Single mutations in an antibody Fv directed against an SH3 domain-containing protein from a Rhodobiaceae bacterium

The target was an SH3 domain-containing protein from a Rhodobiaceae bacterium, and the binder was an antibody Fv with a heavy chain (HC) and a light chain (LC), each numbered sequentially from its first residue.

Target sequence: MIRTAIPIRPHTWLIAAMLFAAAALLPSGPAHACACCGTYRVINVESWDVLNVRSGPGVSYQIIETLAPDDGCIVRTGERKGNWVRIMAKGITGWVNRKYLQWVP

Starting binder sequence: VH: QVQLVQSGAEVKKPGSSVKVSCKASGGSLSSNGGIISWVRQAPGQGLEWMGGINSILDITNYAQKFQGRVTITADESTSTAYMELSSLRSEDTAVYYCARLDTGGILDVWGQGTTVTVSS VL: DIQMTQSPSSVSTSVGDRVTITCRASQDVSNDLAWYQQKPGKAPKLLIYDADTLQSGVPSRFSGSGSGTDFTLTISTLQPEDFATYYCQQNRSRPYTFGGGTKVDIK

Folding the sequences together gives this model.
């Protein structure tokens, strides 16, 4: 009966230590405080007004959702026609005028 | 598509009040952006924005000229907005329109208008 | 309040003519300007928003231009149904003020 032993390499221990050290060195900064970084927020909408989200690129298209003047976590899906851009927010996809969006780094 | 249907013409005496209704059909006030504005047009004259209501946020705004005389309300259960103008004078004789205010103050859907005549 | 000055107040013209209407704001309104058409006894109808963007269903003979304080509505080839009064409106700040109107009449 031939037993095969798996050799323990010193680099395996160093790799495990590096993964452990990398986890320990992860930034403890306010990543969760910036939950909507790398998305858009609503701008240029007065406090009593709403941003209408449309089924297509224009004011003639049906309103399918509204966004508050300070809403964030808005993602552009990449489609565009003129000044109208397609977005995802509140679990729905629709169109808004890009003048009402500001990038949040 | 949303349509706005207004109440009928009114004849009023000076010093009285008028209340005009504006009913949304093809949706509710809240599901269609929630903001109804009121605009008036005196005979042979231009258009004058009076104020509006956001029925979602329950916020009203009035043009300063009408502050203290105009009251704008909404009833979500009936999809109806109201404009009441008090202390009527002959110069308040006009056609009163309700209109849906789209984002940023664009008036994209208009009611048919309500003629209010103030005469002694 | 932002004053909106339209000119001319009226124009007599013929079918097929080019019509140009101007609108000047007393303050910078960026591109927050709309144009409306009103026929006698009817409510106004939105033609153009954001200074130059045609509302759906509006014929391409209508065009808008301008930004800041000076704006223009052009009807390239006037049709019989275009005889009406035209209004500009700024939607930059409340109260949302209108121009005095331009009546386009048959010559």
């Amino acid at each position: 009966m031939i037993r095969t032993a798996i050799p323990i390499r010193p680099h395996t221990w160093l790799i495990a230590a590096m993964l452990f050290a990398a986890a320990a060195l992860l930034p403890s900064g306010p990543a969760h405080a910036c939950a909507c970084c790398g998305t858009y927020r609503v701008i240029n909408v007065e406090s009593w007004d709403v941003l209408n989200v449309r089924s297509g690129p224009g004011v003639s298209y049906q309103i399918i959702e509204t966004l508050a003047p300070d809403d964030g976590c808005i993602v552009r899906t990449g489609e565009r026609k003129g000044n109208w851009v397609r977005i995802m927010a509140k679990g729905i996809t629709g169109w808004v005028n890009r003048k009402y969006l500001q990038w949040v780094p | 598509q949303v349509q706005l249907v207004q109440s009928g013409a009114e004849v009023k005496k000076p010093g009285s009040s008028v209340k005009v209704s504006c009913k949304a059909s093809g949706g509710s006030l809240s599901s269609n952006g929630g903001i109804i504005s009121w605009v008036r047009q005196a005979p042979g004259q231009g258009l004058e924005w009076m104020g509006g209501i956001n029925s979602i946020l329950d916020i009203t705004n009035y043009a300063q000229k009408f502050q203290g005389r105009v009251t704008i309300t909404a009833d979500e259960s009936t999809s109806t907005a109201y404009m009441e103008l008090s202390s009527l004078r002959s110069e308040d004789t006009a056609v009163y329109y309700c209109a849906r205010l789209d984002t940023g103050g664009i008036l994209d859907v208009w009611g048919q208008g309500t003629t209010v005549t103030v005469s002694s | 309040d932002i004053q909106m000055t339209q000119s001319p107040s009226s124009v007599s013209t013929s079918v097929g003519d080019r019509v140009t209407i101007t609108c000047r704001a007393s303050q910078d309104v960026s591109n927050d300007l709309a144009w409306y058409q009103q026929k006698p006894g009817k409510a106004p109808k939105l033609l153009i928003y954001d200074a130059d963007t045609l509302q759906s269903g509006v014929p391409s003979r209508f065009s808008g231009s301008g930004s800041g304080t000076d704006f223009t509505l052009t009807i390239s080839t006037l049709q019989p149904e275009d005889f009406a009064t035209y209004y500009c409106q700024q939607n930059r700040s409340r109260p949302y003020t209108f121009g005095g109107g331009t009546k386009v009449d048959i010559k």

All structures and binding outcomes described here were computed by a structure prediction model; none was measured in an assay.

Candidate 1 carried the mutation HC Thr103Phe. Our model suggested that HC Thr103Phe severely hindered recognition of the target, so the starting design remained the incumbent. Thr103 sits in CDR-H3. In the starting design its side chain hydrogen-bonded to the backbone of target Val50 and Asn52 and lay against target Leu51 and Tyr100, while its own backbone hydrogen-bonded to target Tyr100. With Phe103 the model could not place the binder reliably, so no replacement contacts can be described. A likely reason is that phenylalanine is bulkier and has no hydroxyl group with which to keep the side-chain hydrogen bonds.

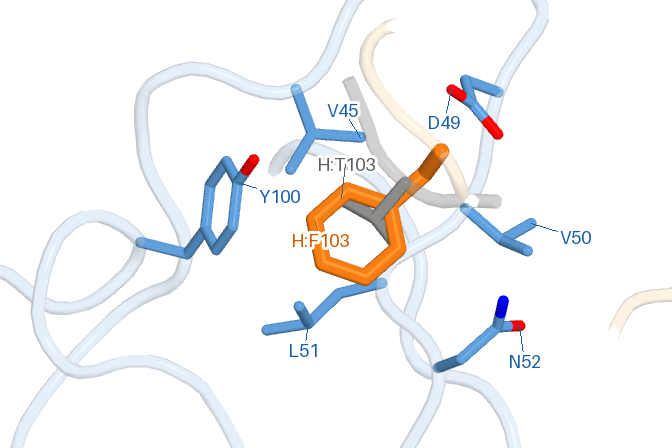
Close-up of HC Thr103Phe, with the old side chain in gray, the new one in orange and target residues Val45, Asp49, Val50, Leu51, Asn52 and Tyr100 in blue. These views use one predicted model apiece and draw its polar contacts as dashes; a bond that most other predictions lack is treated as absent in the text.

Candidate 2 carried HC Ile59Leu. The Ile59Leu variant's binding to the target was predicted to outperform the incumbent, and the mutation was carried forward. Residue 59 belongs to CDR-H2, where both the old isoleucine and the new leucine rested on target Trp48. The two side chains are equally hydrophobic in character and differ mainly in shape, so the local contact does not account for the gain. The changes appeared elsewhere: HC Ile56 now met target Thr66, HC Arg100 met target Ile63, and HC Asp108 met target Val59. A small shift of the heavy chain may have brought these about, although the contacts do not prove it.

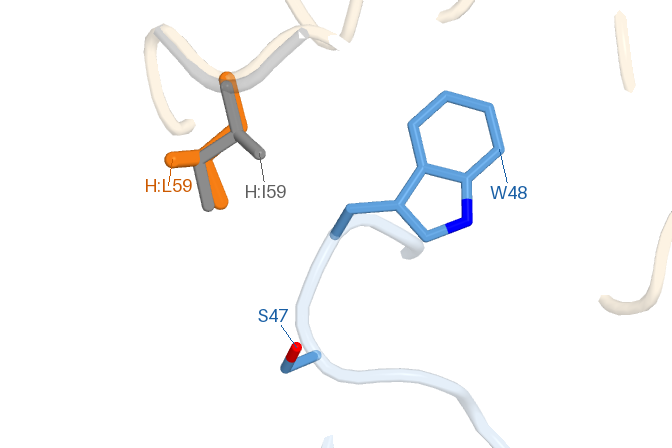
Close-up of HC Ile59Leu with target residues Ser47 and Trp48.

Entry — HC Gly33Ser, candidate 3, binder against the target: a predicted regression from the incumbent, which was therefore retained. Gly33 lies in CDR-H1 and made only slight contact with target Val50, Asn52, Ile63 and Thr66. Ser33 touched the same four residues just as lightly, and no hydrogen bond from its new hydroxyl was seen. The one recorded loss was at a neighboring loop, where HC Ile56 no longer reached target Thr66. The added side chain may have been slightly too large for this position, but the contacts offer only weak support for that inference.

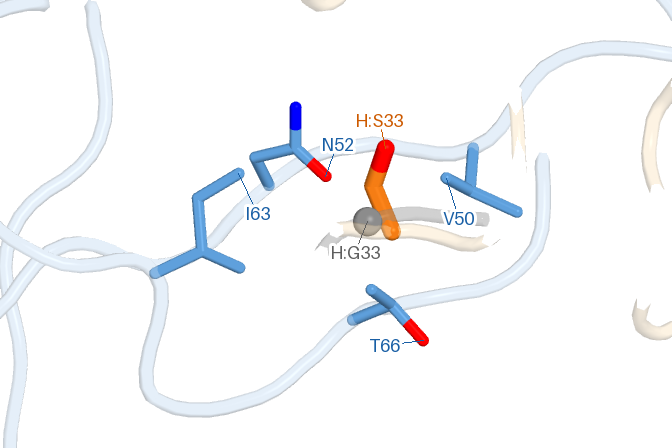
Close-up of HC Gly33Ser with target residues Val50, Asn52, Ile63 and Thr66.

Candidate 4 carried HC Ser37Asn. This mutation in the binder, when compared with the incumbent, was predicted to produce looser binding, and it was not kept. Ser37 is in CDR-H1, at the margin of target Trp48, which it only grazed. Asn37 held no lasting contact with the target. Other contacts went as well: HC Ile35 and HC Trp49 both came away from target Trp48, and LC Tyr96 lost its hydrogen bond to target Glu46. Asparagine is polar like serine but larger, and that extra size may have disturbed the packing around Trp48.

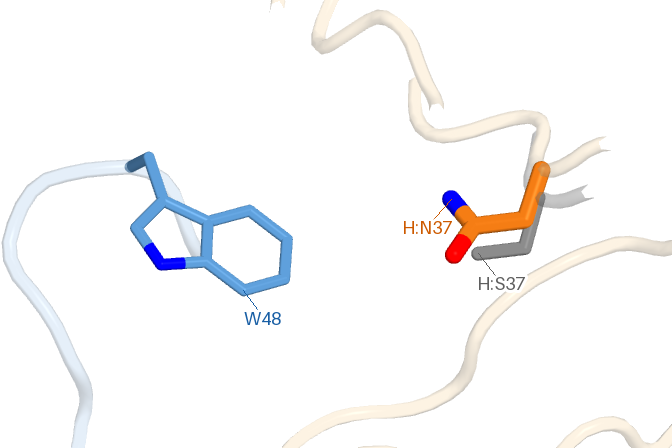
Close-up of HC Ser37Asn with target residue Trp48.

Candidate 5 carried HC Ser37Leu, at the same CDR-H1 position. Our model suggested that HC Ser37Leu hindered recognition of the target, and the incumbent stood. Here the new side chain did gain a contact, since Leu37 lay against target Trp48 where Ser37 had only brushed it. The gain came with losses, however: HC Trp49 no longer packed against Trp48, and LC Tyr49 gave up its hydrogen bond to target Trp84. Leucine, too, is larger than serine, so one reading is that the newcomer crowded a surface already well used by its neighbors.

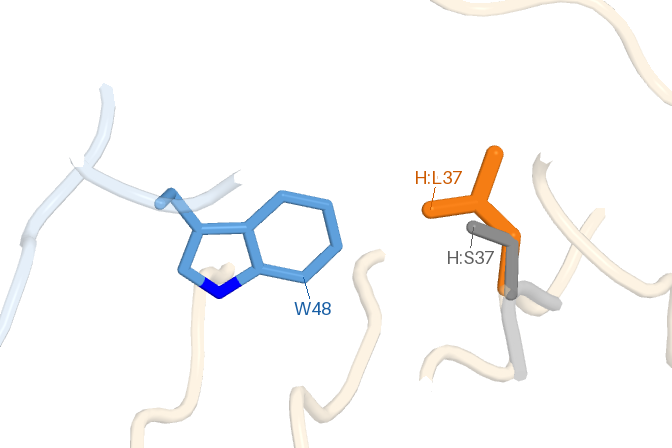
Close-up of HC Ser37Leu with target residue Trp48, the old binder laid onto the new pose.

Candidate 6 carried HC Thr103Ile, a second change at the CDR-H3 threonine. The Thr103Ile variant's binding to the target was predicted to fall far below that of the incumbent, and the mutation was dropped. In the incumbent, Thr103 touched target Val45, Val50, Leu51 and Tyr100, its side chain hydrogen-bonded to the backbone of Val50 and Asn52, and its backbone hydrogen-bonded to Tyr100. Once isoleucine was in place, the model gave no dependable arrangement of the complex. Isoleucine is much closer to threonine in size than phenylalanine is, but it also lacks the hydroxyl. The missing hydrogen-bonding group is therefore a plausible cause shared by both failures.

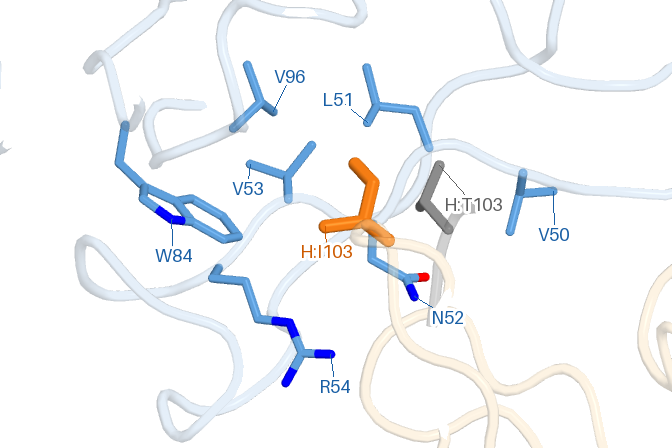
Close-up of HC Thr103Ile with target residues Val50, Leu51, Asn52, Val53, Arg54, Trp84 and Val96, the variant laid onto the earlier design's pose.

Entry — HC Leu101Ile, candidate 7, binder against the target: a predicted regression from the incumbent, which was left unchanged. Leu101 is in CDR-H3 and packed against target Trp48, and Ile101 did the same. LC Tyr96 even gained a contact with Trp48, while HC Ile56 lost its contact with target Thr66. This balance does not clearly explain the poorer result. Leucine and isoleucine differ in where they branch, and the position may be sensitive to that shape, but this is a tentative inference.

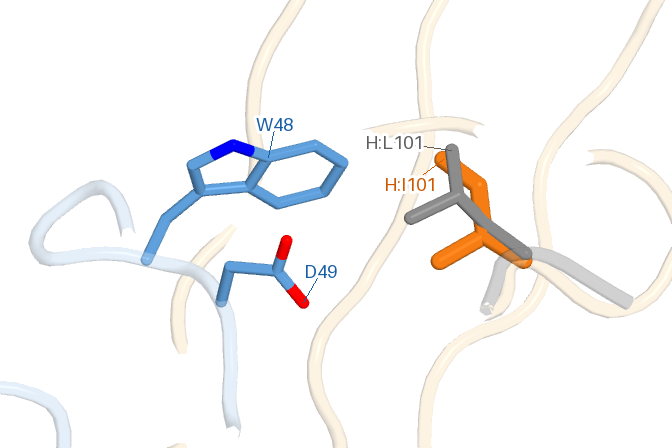
Close-up of HC Leu101Ile with target residues Trp48 and Asp49.

Candidate 8 carried HC Asp102Lys. This mutation in the binder, when compared with the incumbent, was predicted to produce much looser binding, and it was rejected. Asp102, in CDR-H3, hydrogen-bonded to target Asn52 and formed a salt bridge with target Arg54. With Lys102 the model lost confidence in how the two proteins fitted together. The mutation replaced a negative charge with a positive one beside a positively charged arginine, so repulsion is the natural inference.

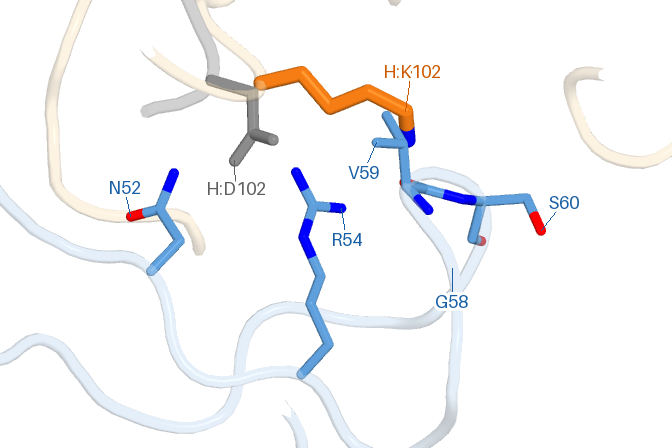
Close-up of HC Asp102Lys with target residues Asn52, Arg54, Gly58, Val59 and Ser60, the variant laid onto the earlier design's pose.

Candidate 9 carried LC Ser56Asn. Our model suggested that LC Ser56Asn did not appreciably affect recognition of the target, and the incumbent was kept. Ser56 sits in CDR-L2 and made only a glancing contact with target Ser60. Asn56 was modelled in a closer embrace, packing against Ser60 and hydrogen-bonding to it. Asparagine's longer polar side chain explains how it could reach, yet the added contacts brought no predicted advantage. A new hydrogen bond at the edge of an interface need not improve the whole.

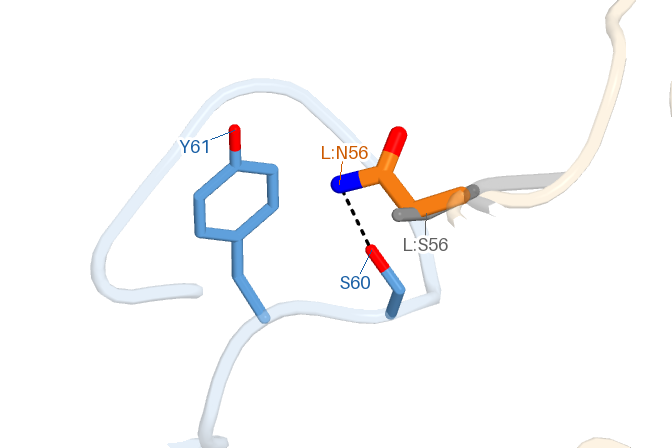
Close-up of LC Ser56Asn with target residues Ser60 and Tyr61.

Candidate 10 carried HC Asp102Ala, returning to the CDR-H3 aspartate. The Asp102Ala variant's binding to the target was predicted to outperform the incumbent, and the mutation was carried forward. The small, uncharged Ala102 gave up both the hydrogen bond to target Asn52 and the salt bridge with target Arg54, keeping only light contact with Asp49, Asn52, Arg54 and Val59. Next to it, HC Thr103 gained two hydrogen bonds to Asn52, one from its backbone and one from its side chain. These may have compensated for what was lost. Taken with Asp102Lys, the result suggests that a negative charge was dispensable here, whereas a positive one was harmful.

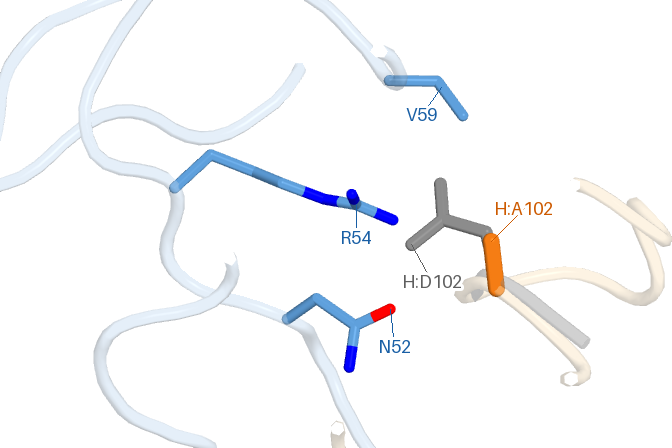
Close-up of HC Asp102Ala with target residues Asn52, Arg54 and Val59.

Entry — LC Arg92Tyr, candidate 11, binder against the target: a predicted regression from the incumbent, which stayed in place. Arg92 is in CDR-L3 and touched target Glu46 only lightly. Tyr92 had no stable contact with the target, and HC Leu101 lost its packing against target Trp48. Arginine's positive charge suits a neighboring glutamate, and tyrosine does not supply one. Loss of that attraction is a reasonable inference, though the original contact was slight.

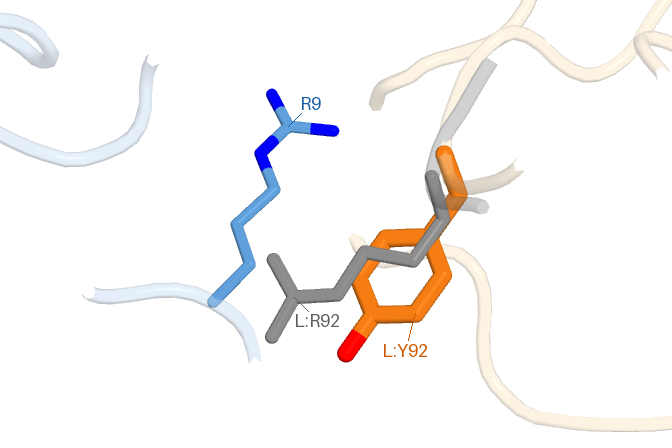
Close-up of LC Arg92Tyr with target residue Arg9.

Candidate 12 carried LC Ser30Asn. This mutation in the binder, when compared with the incumbent, was predicted to produce equivalent binding, so nothing was changed. Ser30 lies in CDR-L1, and neither it nor Asn30 made a lasting contact with the target. Exchanging one small polar residue for another, somewhat larger one had little opportunity to matter directly at a position so removed from the interface.

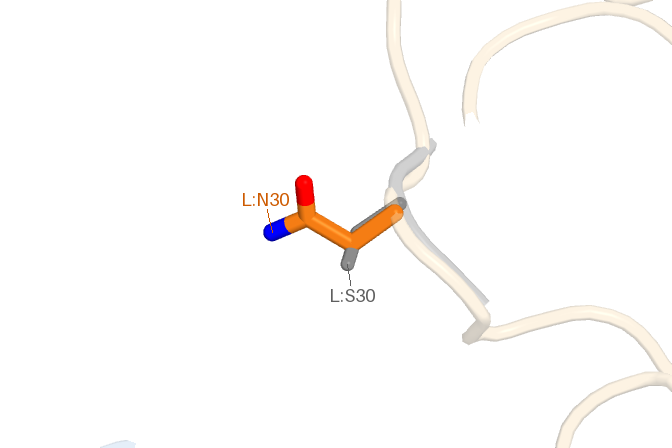
Close-up of LC Ser30Asn, with no target residue close enough to be drawn.

Candidate 13 carried LC Ser56Gly, at the CDR-L2 position examined earlier as asparagine. Our model suggested that LC Ser56Gly enhanced recognition of the target, and glycine became part of the incumbent. Ser56 had only skimmed target Ser60, and Gly56 did likewise, with no other change in contacts recorded. The contacts therefore do not explain the improvement. Together with Ser56Asn, which added contacts without benefit, it indicates that reaching for Ser60 from this position was not what the prediction rewarded.

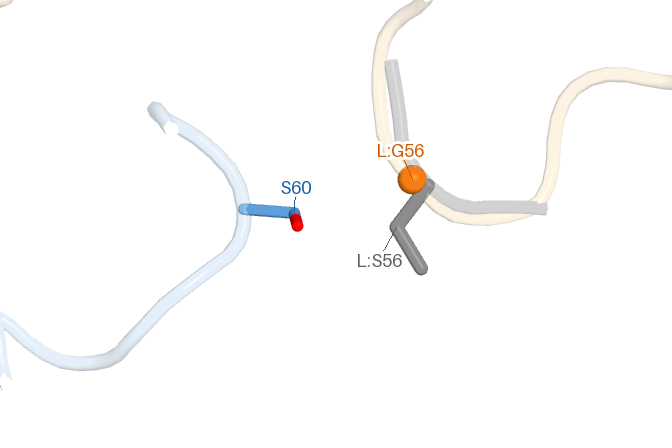
Close-up of LC Ser56Gly with target residue Ser60, the old binder laid onto the new pose.

Candidate 14 carried HC Gly33Glu. The Gly33Glu variant's binding to the target was predicted to underperform the incumbent, and glycine was retained. This CDR-H1 glycine had light contact with target Val50, Asn52, Ile63 and Thr66, but Glu33 kept only a faint touch on Thr66. Across the interface, LC Arg94 no longer packed against target Glu46. Glutamate is far larger than glycine, and serine, also larger, had fared worse here too. Both results are consistent with limited space at position 33.

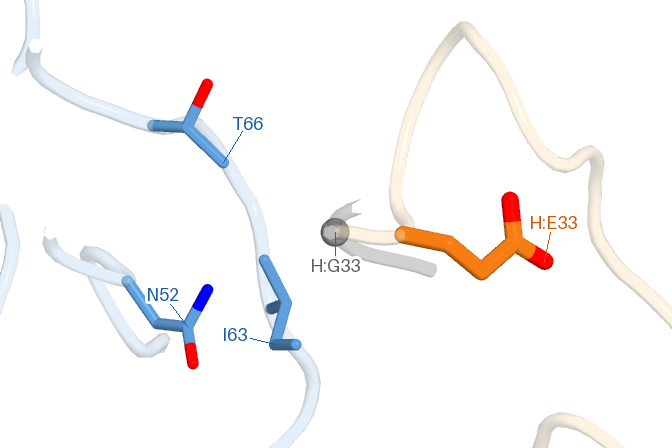
Close-up of HC Gly33Glu with target residues Asn52, Ile63 and Thr66.

Entry — HC Leu59Ile, candidate 15, binder against the target: no predicted change from the incumbent, which kept its leucine. This mutation restored the original CDR-H2 residue in the newer background. Isoleucine and leucine again both rested on target Trp48. The earlier advantage of leucine was thus not reproduced as a penalty for reversing it, and it may have depended on the other residues present at the time. What the two results share is that a hydrophobic side chain faced Trp48.

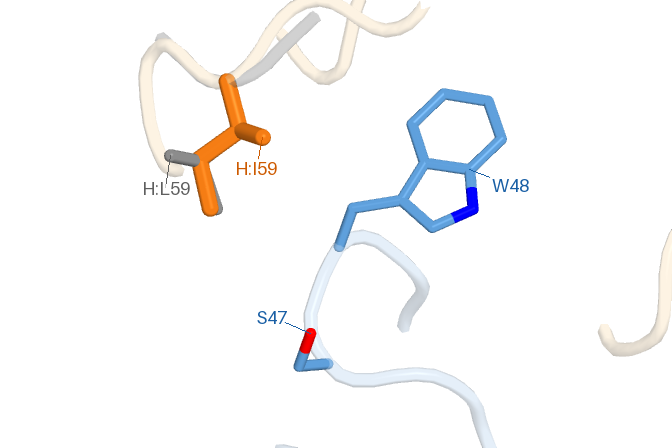
Close-up of HC Leu59Ile with target residues Ser47 and Trp48.

Candidate 16 carried HC Leu57Trp. This mutation in the binder, when compared with the incumbent, was predicted to produce equivalent binding, and it was not adopted. Leu57, in CDR-H2, had only a marginal contact with target Ser47. Trp57 reached a different patch, packing against target Pro7, Val50, Ala68 and Pro69. A large aromatic ring suits such nonpolar neighbors, but the extra contact did not translate into a predicted gain, and the contacts do not show what offset it.

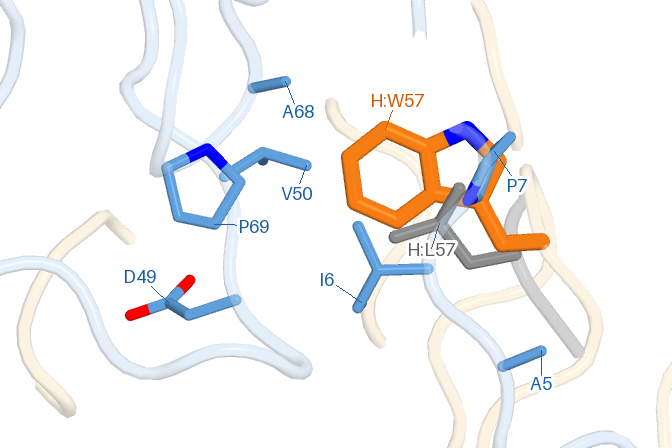
Close-up of HC Leu57Trp with target residues Ala5, Ile6, Pro7, Asp49, Val50, Ala68 and Pro69.

Candidate 17 carried HC Ile35Lys. Our model suggested that HC Ile35Lys hindered recognition of the target, and the incumbent was unchanged. Ile35, in CDR-H1, packed against target Trp48 and Asp49. Lys35 formed a salt bridge with Asp49 and packed against Asp49 and Val50, but it left Trp48. HC Trp49 also lost Trp48, and on the light chain Arg94 lost its packing against target Glu46 and Tyr96 its hydrogen bond to the same residue. The likely inference is that one new charge pair did not repay the loss of hydrophobic contact with Trp48.

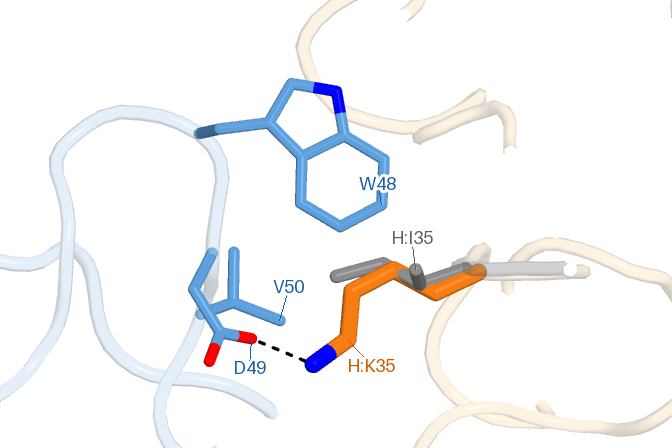
Close-up of HC Ile35Lys with target residues Trp48, Asp49 and Val50.

Candidate 18 carried HC Gly104Tyr. The Gly104Tyr variant's binding to the target was predicted to underperform the incumbent by a wide margin, and the mutation was discarded. Gly104 is in CDR-H3, directly after the critical Thr103, and its backbone hydrogen-bonded to target Asp49. With Tyr104 no convincing complex was modelled. Tyrosine adds a large ring where glycine has no side chain, so a clash in this closely held part of the loop is a reasonable inference.

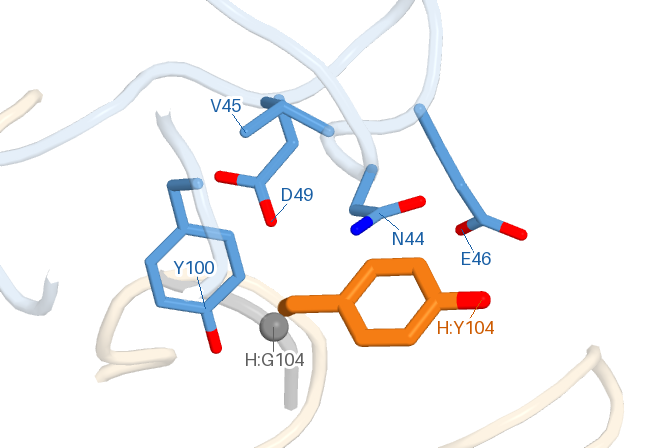
Close-up of HC Gly104Tyr with target residues Asn44, Val45, Glu46, Asp49 and Tyr100.

The overall best design was therefore the incumbent established by candidate 13, which combined HC Ile59Leu, HC Asp102Ala and LC Ser56Gly. It was predicted to bind far better than the starting design, and its interface was modelled with confidence.

Final binder sequence: VH: QVQLVQSGAEVKKPGSSVKVSCKASGGSLSSNGGIISWVRQAPGQGLEWMGGINSILDLTNYAQKFQGRVTITADESTSTAYMELSSLRSEDTAVYYCARLATGGILDVWGQGTTVTVSS VL: DIQMTQSPSSVSTSVGDRVTITCRASQDVSNDLAWYQQKPGKAPKLLIYDADTLQGGVPSRFSGSGSGTDFTLTISTLQPEDFATYYCQQNRSRPYTFGGGTKVDIK

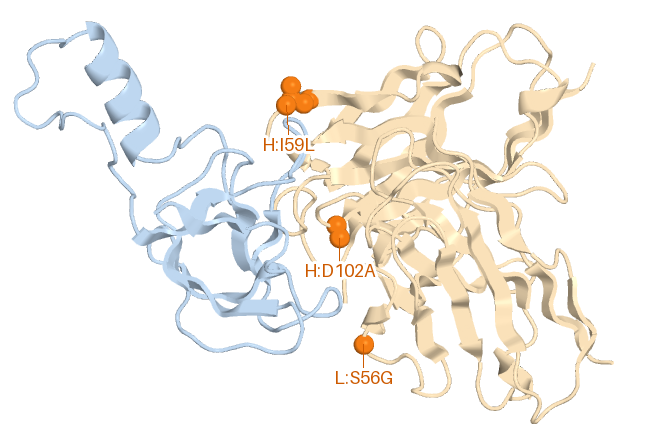
The whole final complex, with the target in pale blue, the binder in pale orange and the side chains that differ from the start as orange spheres.

For this target, the predictions favor a binder built around CDR-H3. At HC position 103 they favor threonine, whose side chain hydrogen-bonds to the backbone of target Val50 and Asn52; both hydrophobic replacements failed badly. At HC 104 they favor glycine over bulky tyrosine. At HC 102 a small neutral alanine was preferred to aspartate, while lysine beside target Arg54 was strongly disfavored. HC Asp108 still paired with Arg54 in the final model.

Target Trp48 calls for a hydrophobic surface. HC Ile35, Trp49, Leu59 and Leu101 supplied it, with Asn54 and Asn61 alongside. Lysine at 35 was disfavored, as was isoleucine at 101, whereas leucine and isoleucine at 59 were nearly interchangeable in the later background. Nearby, HC 33 is best left as glycine and HC 37 as serine, since every larger residue tried at either position did worse.

The light chain appears to contribute mainly polar and charged contacts: Asp32 and Asp50 with target Lys99, Arg94 and Tyr96 with target Glu46, and Tyr49 with target Val59 and Trp84. These five residues were never mutated, so their importance is inferred from contacts alone. Arginine at LC 92 was favored over tyrosine, and glycine at LC 56 over serine, the latter for no visible reason. Finally, added contacts were a poor guide by themselves: LC Asn56, HC Trp57, HC Leu37 and HC Lys35 all gained some, and none was predicted to improve binding.